Fitting a minibinder to a site of loops and strands

How can a small protein grip a surface where aromatic rings, charged groups and exposed backbone lie side by side? It has to cover nonpolar groups while replacing the hydrogen bonds that polar groups lose with water. The target here, a cytochrome c-552/DMSO reductase-like haem-binding domain-containing protein from a candidate division KSB1 bacterium, poses this problem. All structures and binding changes described are a model's predictions, not observations.

Target sequence: MQKKWRLLIPGAVLLLFALGCGSGELPTAVEQPQQLYAPFLKSAQDIPVLDGRADDKAWQSAPVYRVFLDNKNGGLGLPAQGILVNLQAVWWKVIVDTTHVDSTRIDTTFASYIGIHASWPDPDKSLAHEPWSFNPADATWSQGTQGSDWLLLVWTSFADDTDLWYWDAATTNPMGYFQDMVLEGYDTGNDIEPLFVRVDGLNFFNDTPTAQNTWDPNHDNNNTPSSSDDRPKFAWKNDPSTTPPGLPPVYSSADENRQFLLESEAVSLATSAYANPTSAVTVPSVLLQEPSGGSADIRCYGRHENGKWTLEFARIAKASDNSDVVFNPSTRFFSQSFSMALGNNTAGAFDGDLAKITVNNIVYLTFEFRR

Starting 65-residue binder: MELSDKDTIFVQVAEEGDIIKLKVLLNGKRYSITFDKNDVDKHLIPSEGLSKEDAKELIKEIFLD

Co-folded model of the target and the binder:
Amino acid sequence: MQKKWRLLIPGAVLLLFALGCGSGELPTAVEQPQQLYAPFLKSAQDIPVLDGRADDKAWQSAPVYRVFLDNKNGGLGLPAQGILVNLQAVWWKVIVDTTHVDSTRIDTTFASYIGIHASWPDPDKSLAHEPWSFNPADATWSQGTQGSDWLLLVWTSFADDTDLWYWDAATTNPMGYFQDMVLEGYDTGNDIEPLFVRVDGLNFFNDTPTAQNTWDPNHDNNNTPSSSDDRPKFAWKNDPSTTPPGLPPVYSSADENRQFLLESEAVSLATSAYANPTSAVTVPSVLLQEPSGGSADIRCYGRHENGKWTLEFARIAKASDNSDVVFNPSTRFFSQSFSMALGNNTAGAFDGDLAKITVNNIVYLTFEFRR
Amino acid sequence: MELSDKDTIFVQVAEEGDIIKLKVLLNGKRYSITFDKNDVDKHLIPSEGLSKEDAKELIKEIFLD
Repeated sequence: MQKKWRLLIPGAVLLLFALGCGSGELPTAVEQPQQLYAPFLKSAQDIPVLDGRADDKAWQSAPVYRVFLDNKNGGLGLPAQGILVNLQAVWWKVIVDTTHVDSTRIDTTFASYIGIHASWPDPDKSLAHEPWSFNPADATWSQGTQGSDWLLLVWTSFADDTDLWYWDAATTNPMGYFQDMVLEGYDTGNDIEPLFVRVDGLNFFNDTPTAQNTWDPNHDNNNTPSSSDDRPKFAWKNDPSTTPPGLPPVYSSADENRQFLLESEAVSLATSAYANPTSAVTVPSVLLQEPSGGSADIRCYGRHENGKWTLEFARIAKASDNSDVVFNPSTRFFSQSFSMALGNNTAGAFDGDLAKITVNNIVYLTFEFRR
Repeated sequence: MELSDKDTIFVQVAEEGDIIKLKVLLNGKRYSITFDKNDVDKHLIPSEGLSKEDAKELIKEIFLD
């Protein structure tokens, strides 16, 4: 009996390859895989490089799973007919400790890692998040309404565990991570299919009690109830390395490093290069810092090329603390399940009412068994 | 119970000390099994609709001994 299960899992993956790739309106003769299957990577040379190119050797051995996301509820910036997201997964082990038991024996401890590739069509990348524009005619600042591109994974296994992984082209991708979040006050047990994701009383960017937010709004309400005198709180200082020295950095949609403000390089608006502008200028609304602790557990790099987003991300299978989702790929038949949502040039997943995000497709992530 | 190559099975595992908790989705049906990793018979608690004999067989299939 045990041998039949091993053959079934590999056989199901091979059958999906033989049936070819599905499309948005899958024919009934093409059976979509029941699972996102992660082969085990035996060699350290096969571990994916997280560069957003998905050309690594590791992905060549991983079967593709396709998720159809519809836009029934609107507001996500997706095509009216919906969109297909391509997924691949892999897993591997790394050595984390070696211990001498005696003069002839060494104990080796391993950590397991999960790697995921996600790609979807997007004709235009959306890196901006509500940037500040200065109007010199009336000496006022105003925020734009630009949203970013984003991806949300909701880990909603049949075990009722819930964890959120959030990637955002403007707020997480520049620092190379997914925001790992915990749901509070959310009832997940009975609504997984279809899934309504509610986030009540949650700090969007804190996964652990000790983690700091990796991004903050760059916003000063000027201690007034009117929004007409709102402004960025921080801006860039002059750059001493310019020619001539001391020119300000300039916001640019063509320069990926000029669409956010690093907290380590930010100064108050009043002492900044933008304290008294005499022309139209733009300042980012997003302050970023390097993720640390639990916030750093999901490393990611997303790349927009050829009308497509490609994300490569990885996490240690068992995070160090908290209610993070756990992966046990050394358990036979182990799986986890998630649903996903995608936004295109729109408000982030947590701006407003997440209860309206409907997730119709549960993905079962499974693993090539290794002890 | 005996598993065949036509069965679909997904397993999740939690461990608290010596206690293992399994959540099993077998052919669309959900089961849970709690047991002691050092002695399967000591704290074996299957969910409703799963006999202790079937639970032991699932544990055997999952952990292969």

Each variant is made from the baseline, the best design so far. Substituted residues are the binder's, and their contact partners are the target's.

What does I9Y do in the first strand, where Ile9 rests against target Phe333? It brings a large predicted loss, and the binder cannot be placed reliably. Tyrosine may be too bulky or polar here.

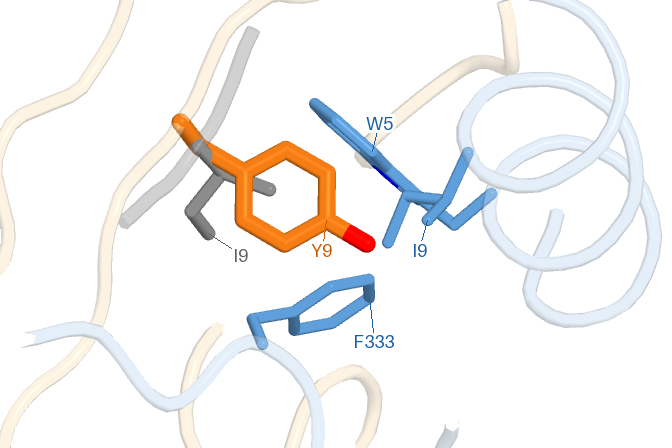
I9Y, with the old side chain gray, the new one orange, and target Trp5, Ile9 and Phe333 blue. The close-ups each come from a single predicted structure, whose polar contacts are dashed; the text goes by what most predictions agree on, which may be fewer bonds.

How do T8E, A14K and H43N fare, replacing two loop residues and first-strand Ala14, none with a steady contact? The variant comes out ahead in the prediction and becomes the baseline. The binder shifts, and Lys14 meets target Phe158 and forms salt bridges with Asp160 and Asp161. Glu8 only grazes the target, and Asn43 stays clear. Charge pairing is a plausible cause, though untested alone.

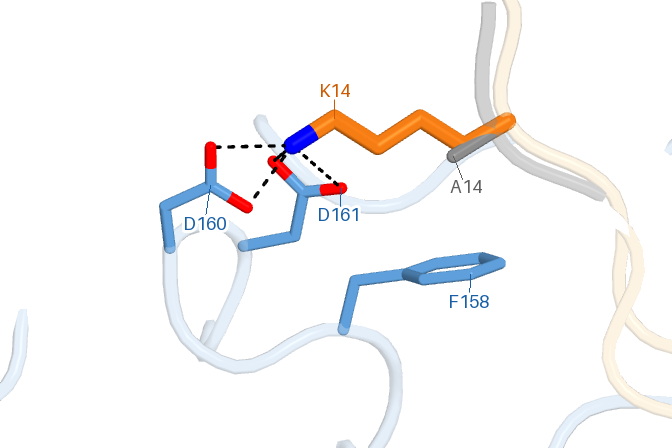
A14K with target Phe158, Asp160 and Asp161.

What follows from L64E, at a loop leucine that brushes target Arg332 and Arg371? It is strongly disfavored by the calculation, leaving no dependable binding mode. The contacts do not explain this, since arginines might be expected to welcome glutamate.

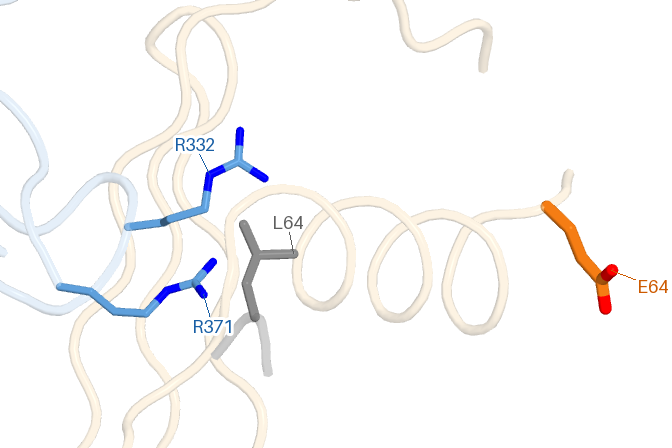
L64E with target Arg332 and Arg371.

What about V13A with L22F, given that first-strand Val13 leans on target Phe334 and second-strand Leu22 skims Phe158? The pair is far inferior by the score, with no convincing placement. Alanine may give up nonpolar contact, or phenylalanine may crowd the fold.

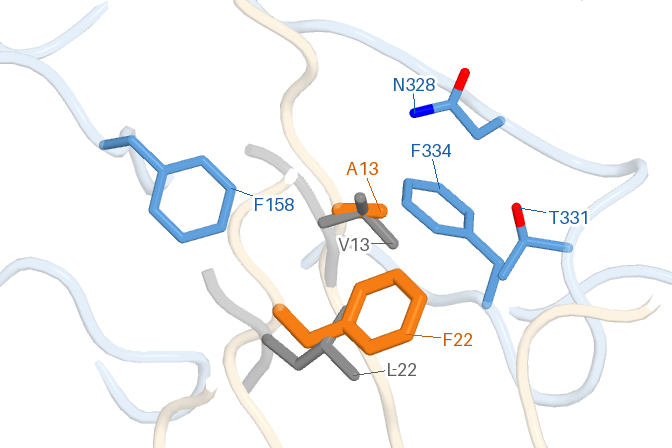
V13A and L22F with target Phe158 and Phe334.

Binder Glu8 grazes target Gln32, Pro33 and Gln35, Lys14 pairs with the aspartates, and helical Glu61 pairs with Arg332. What do E8D, K14A and E61Y do? They give a predicted loss. The binder moves, Asp8 disengages, Ala14 still touches Phe158, and Tyr61 meets Phe333 while keeping its backbone bond to Arg332. The missing salt bridges probably outweigh the new aromatic contact.

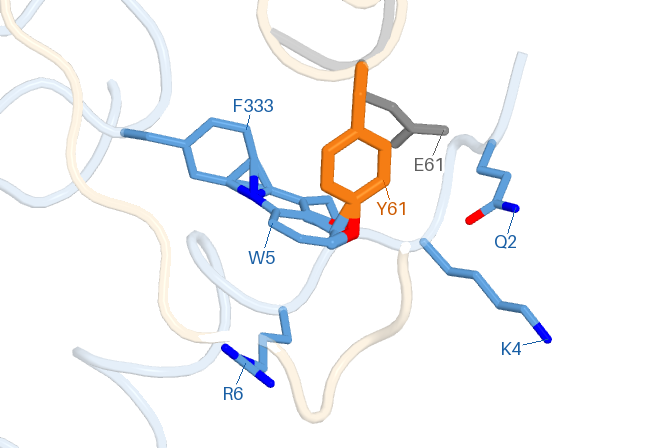
E61Y with target residues including Trp5 and Phe333.

Does I45E matter, at a loop position with no steady partner? It is predicted to be tolerated, with essentially no change, and the baseline stays. Glutamate also finds no partner, which probably explains the indifference.

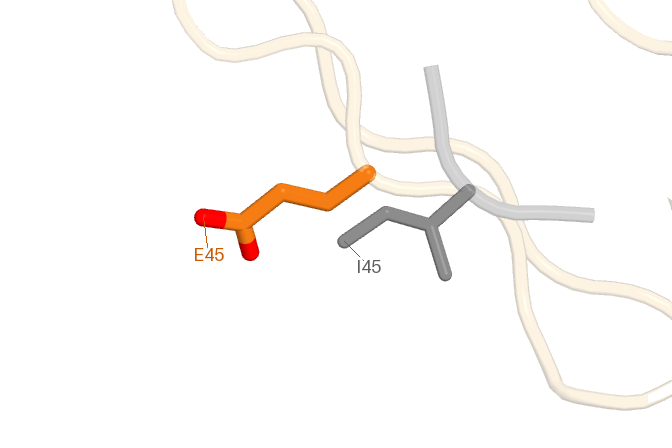
I45E, with no target residue close enough to draw.

Binder loop residue Leu3 touches target Phe333, while second-strand Lys23 lies against Phe158 and Ile192 and hydrogen-bonds to the backbone of Ser157 and Asn190. How do L3E and K23L fare? They come out behind in the prediction. In a shifted pose, Glu3 loses contact, and Leu23 keeps the nonpolar contacts without the hydrogen bonds. Either loss could be responsible, despite new contacts elsewhere with target Trp5.

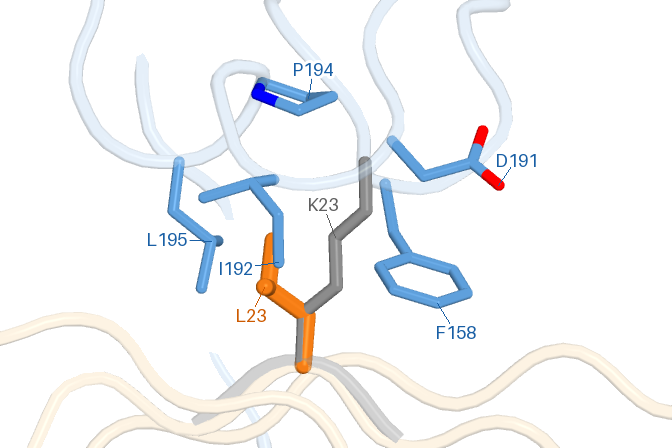
K23L with target residues including Phe158 and Ile192.

First-strand Phe10 covers target Pro33, Gln35, Ser335, Tyr364 and Thr366. What happens when F10I accompanies I45E? The variant is superior by the score, and both substitutions enter the baseline. Ile10 keeps Pro33, Gln35 and Tyr364, and the binder resettles so that Glu8 gains a backbone hydrogen bond with target Gln32, although some polar contacts elsewhere disappear. Since I45E alone changes little, a better fit at position 10 is the likely cause.

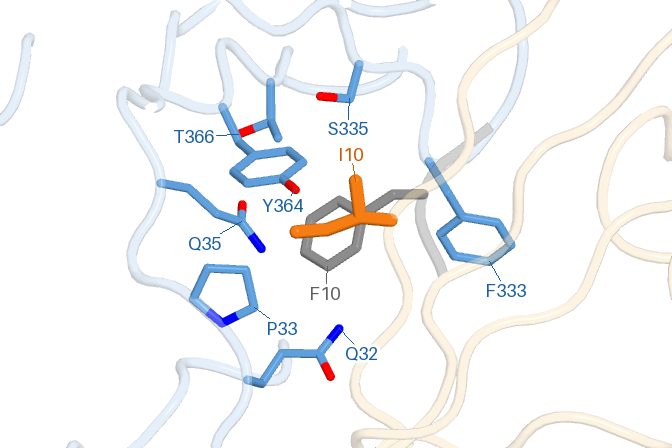
F10I with target residues including Pro33, Gln35 and Tyr364.

On the binder's strands, Glu16 sits near like-charged target Asp160, Lys23 holds Ser157 and Phe158, and Arg30 just reaches Tyr364. What comes of E16S, K23T and R30T? They are predicted to be severely damaging, and no reliable complex emerges. Losing lysine's reach may outweigh any relief of repulsion, but the effects cannot be separated.

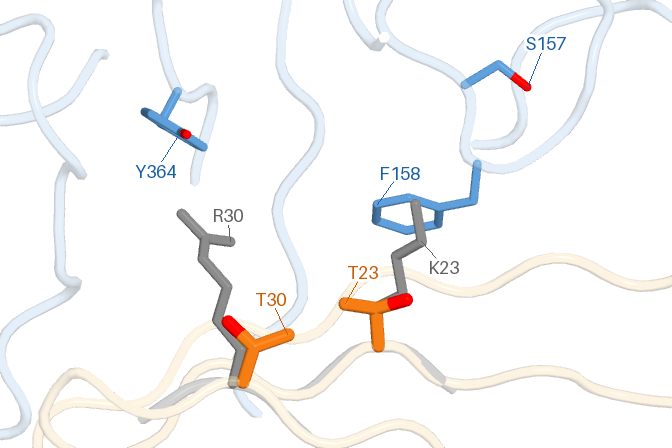
K23T and R30T with target Ser157, Phe158 and Tyr364.

What does P46V do to a loop with no lasting contact at that proline? It yields a predicted gain and is carried forward. The pose shifts, yet valine has no steady partner either, so direct contacts offer no explanation. Removing proline's backbone constraint might act indirectly.

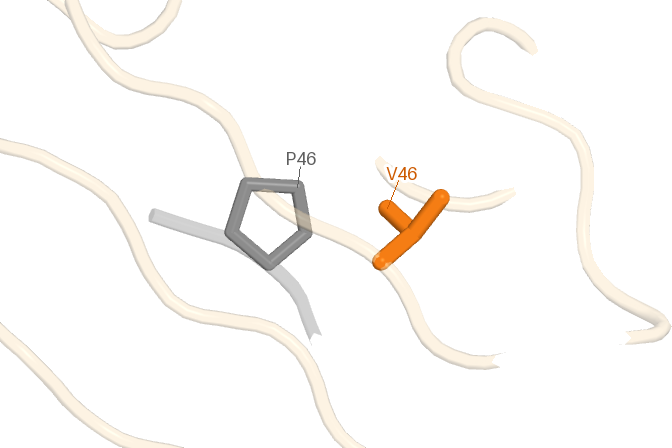
P46V, with no target residue close enough to draw.

Binder Ile9 touches target Phe333, loop residue Asn27 has a backbone hydrogen bond with Gln32, and terminal Asp65 brushes Arg371. How do I9L, N27H and D65L perform? They are disfavored by the calculation. Leu9 keeps Phe333, but His27 loses the bond and Leu65 disengages. As the binder moves, Leu25 also loses its bond to target Gln32, suggesting that a looser hold on this loop contributes.

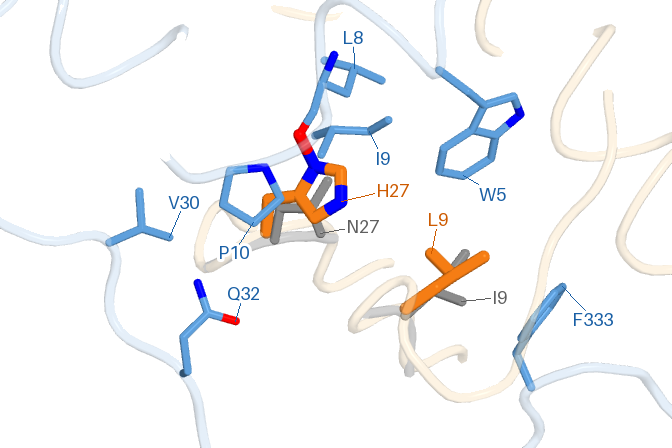
N27H and I9L with target residues including Gln32 and Phe333.

What if I10F restores the ring where Ile10 meets target Pro33, Gln35 and Tyr364? The variant falls far behind in the prediction. Phe10 reaches Ser335 and Thr366 but leaves Pro33, while binder Glu8 releases Gln32 and Gln12 loses a hydrogen bond to Ser157. The ring seems to gain contacts at its neighbors' expense.

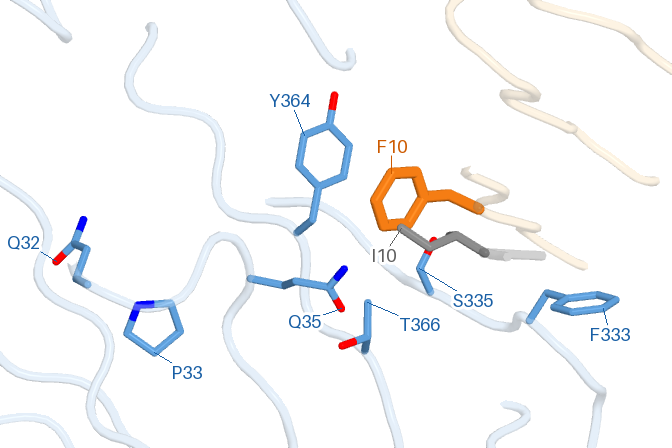
I10F with target residues including Pro33, Ser335 and Thr366.

Binder Lys14 pairs with target Asp160 and Asp161, and second-strand Leu25 lies against Gln32 and Pro33. What is the effect of K14A with L25F? It is a large predicted loss. In the altered pose, Phe25 reaches Val30 and Tyr364 and new backbone bonds form nearby, but Ala14 makes no salt bridges. Their loss is a likely contributor, though the larger ring may share the blame.

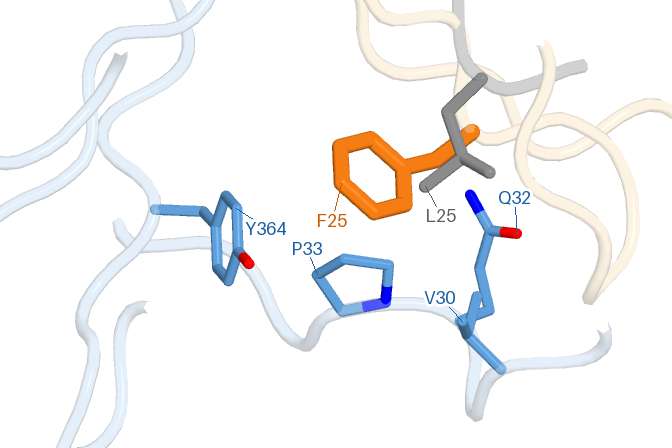
L25F with target Val30, Gln32, Pro33 and Tyr364.

First-strand Val11 pairs its backbone with target Phe333 and Ser335, helical Phe63 touches Thr331, and Leu64 has a backbone bond to Arg371. What do V11M, F63S and L64Y change? The variant is about level by the score and is not adopted. Met11 preserves the pairing, Ser63 makes backbone bonds with Asn328 and Thr331, and Tyr64 loses contact. Gains and losses may cancel.

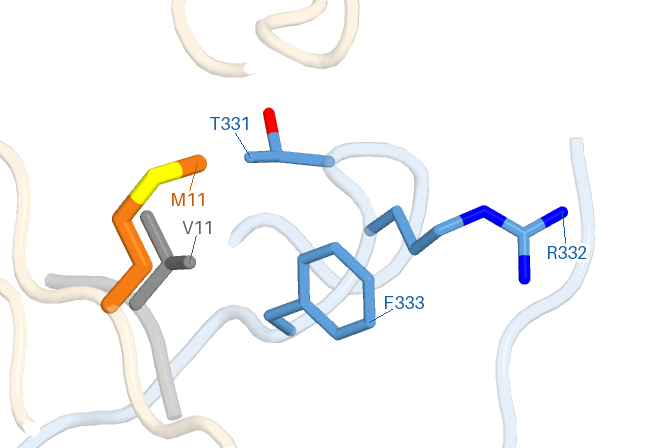
V11M with target Thr331, Arg332 and Phe333.

How does I10V fare, shortening the side chain that meets target Pro33, Gln35 and Tyr364? It is inferior by the score. Valine no longer reaches Pro33, suggesting that isoleucine fills a space too large for valine and poorly shaped for phenylalanine.

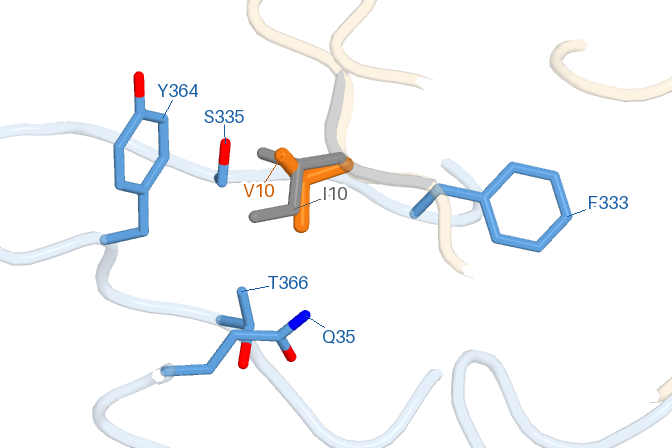
I10V with target residues including Gln35 and Tyr364.

What results from L26Y, where second-strand Leu26 lightly touches target Gln32? It is predicted to be damaging. Tyrosine makes the same marginal contact, leaving the loss unexplained.

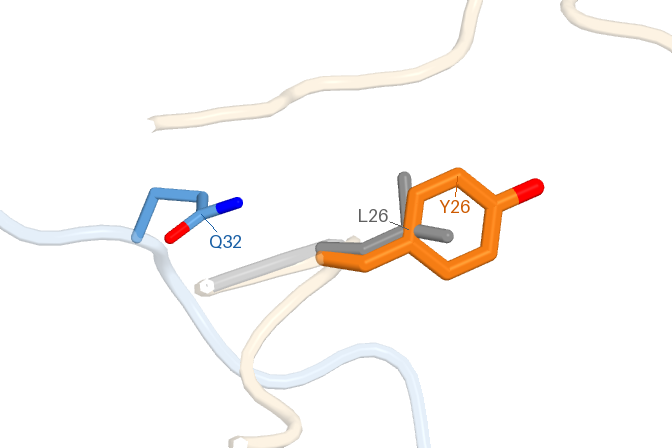
L26Y with target Gln32.

The best design carries T8E, F10I, A14K, H43N, I45E and P46V, and comes out far ahead of the start in the prediction.

Its sequence: MELSDKDEIIVQVKEEGDIIKLKVLLNGKRYSITFDKNDVDKNLEVSEGLSKEDAKELIKEIFLD

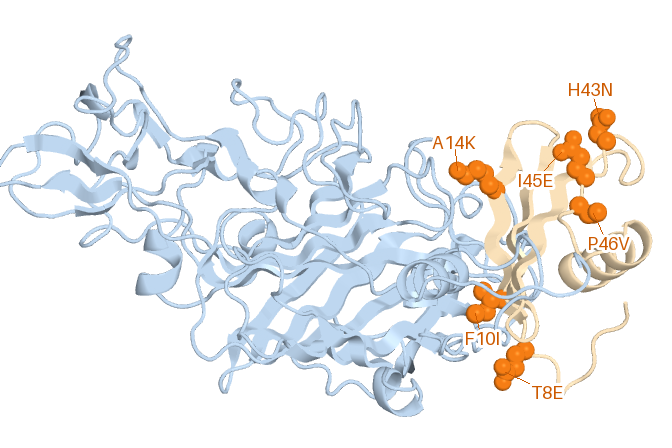
The final complex, with the target pale blue, the binder pale orange, and side chains that differ from the start as orange spheres.

The predictions favor a binder whose first strand pairs with the backbone of target Phe333 and Ser335 through position 11, where valine or methionine serves. Aliphatic side chains at binder positions 3, 9, 13 and 62 cover target Phe333 and Phe334. At position 10, isoleucine is favored over both phenylalanine and valine.

Around this center, the favored design uses Lys14 to pair with target Asp160 and Asp161, Lys23 to reach the Ser157 backbone across Phe158, and Glu61 to pair with Arg332. Binder positions 8, 25, 27 and 28 make backbone hydrogen bonds with target Gln32. The calculations argue for keeping these polar links, although the substitutions that test them come in combinations. They also argue against tyrosine at 9 or 26 and glutamate at 64: neither extra bulk nor a nearby opposite charge guarantees a predicted gain.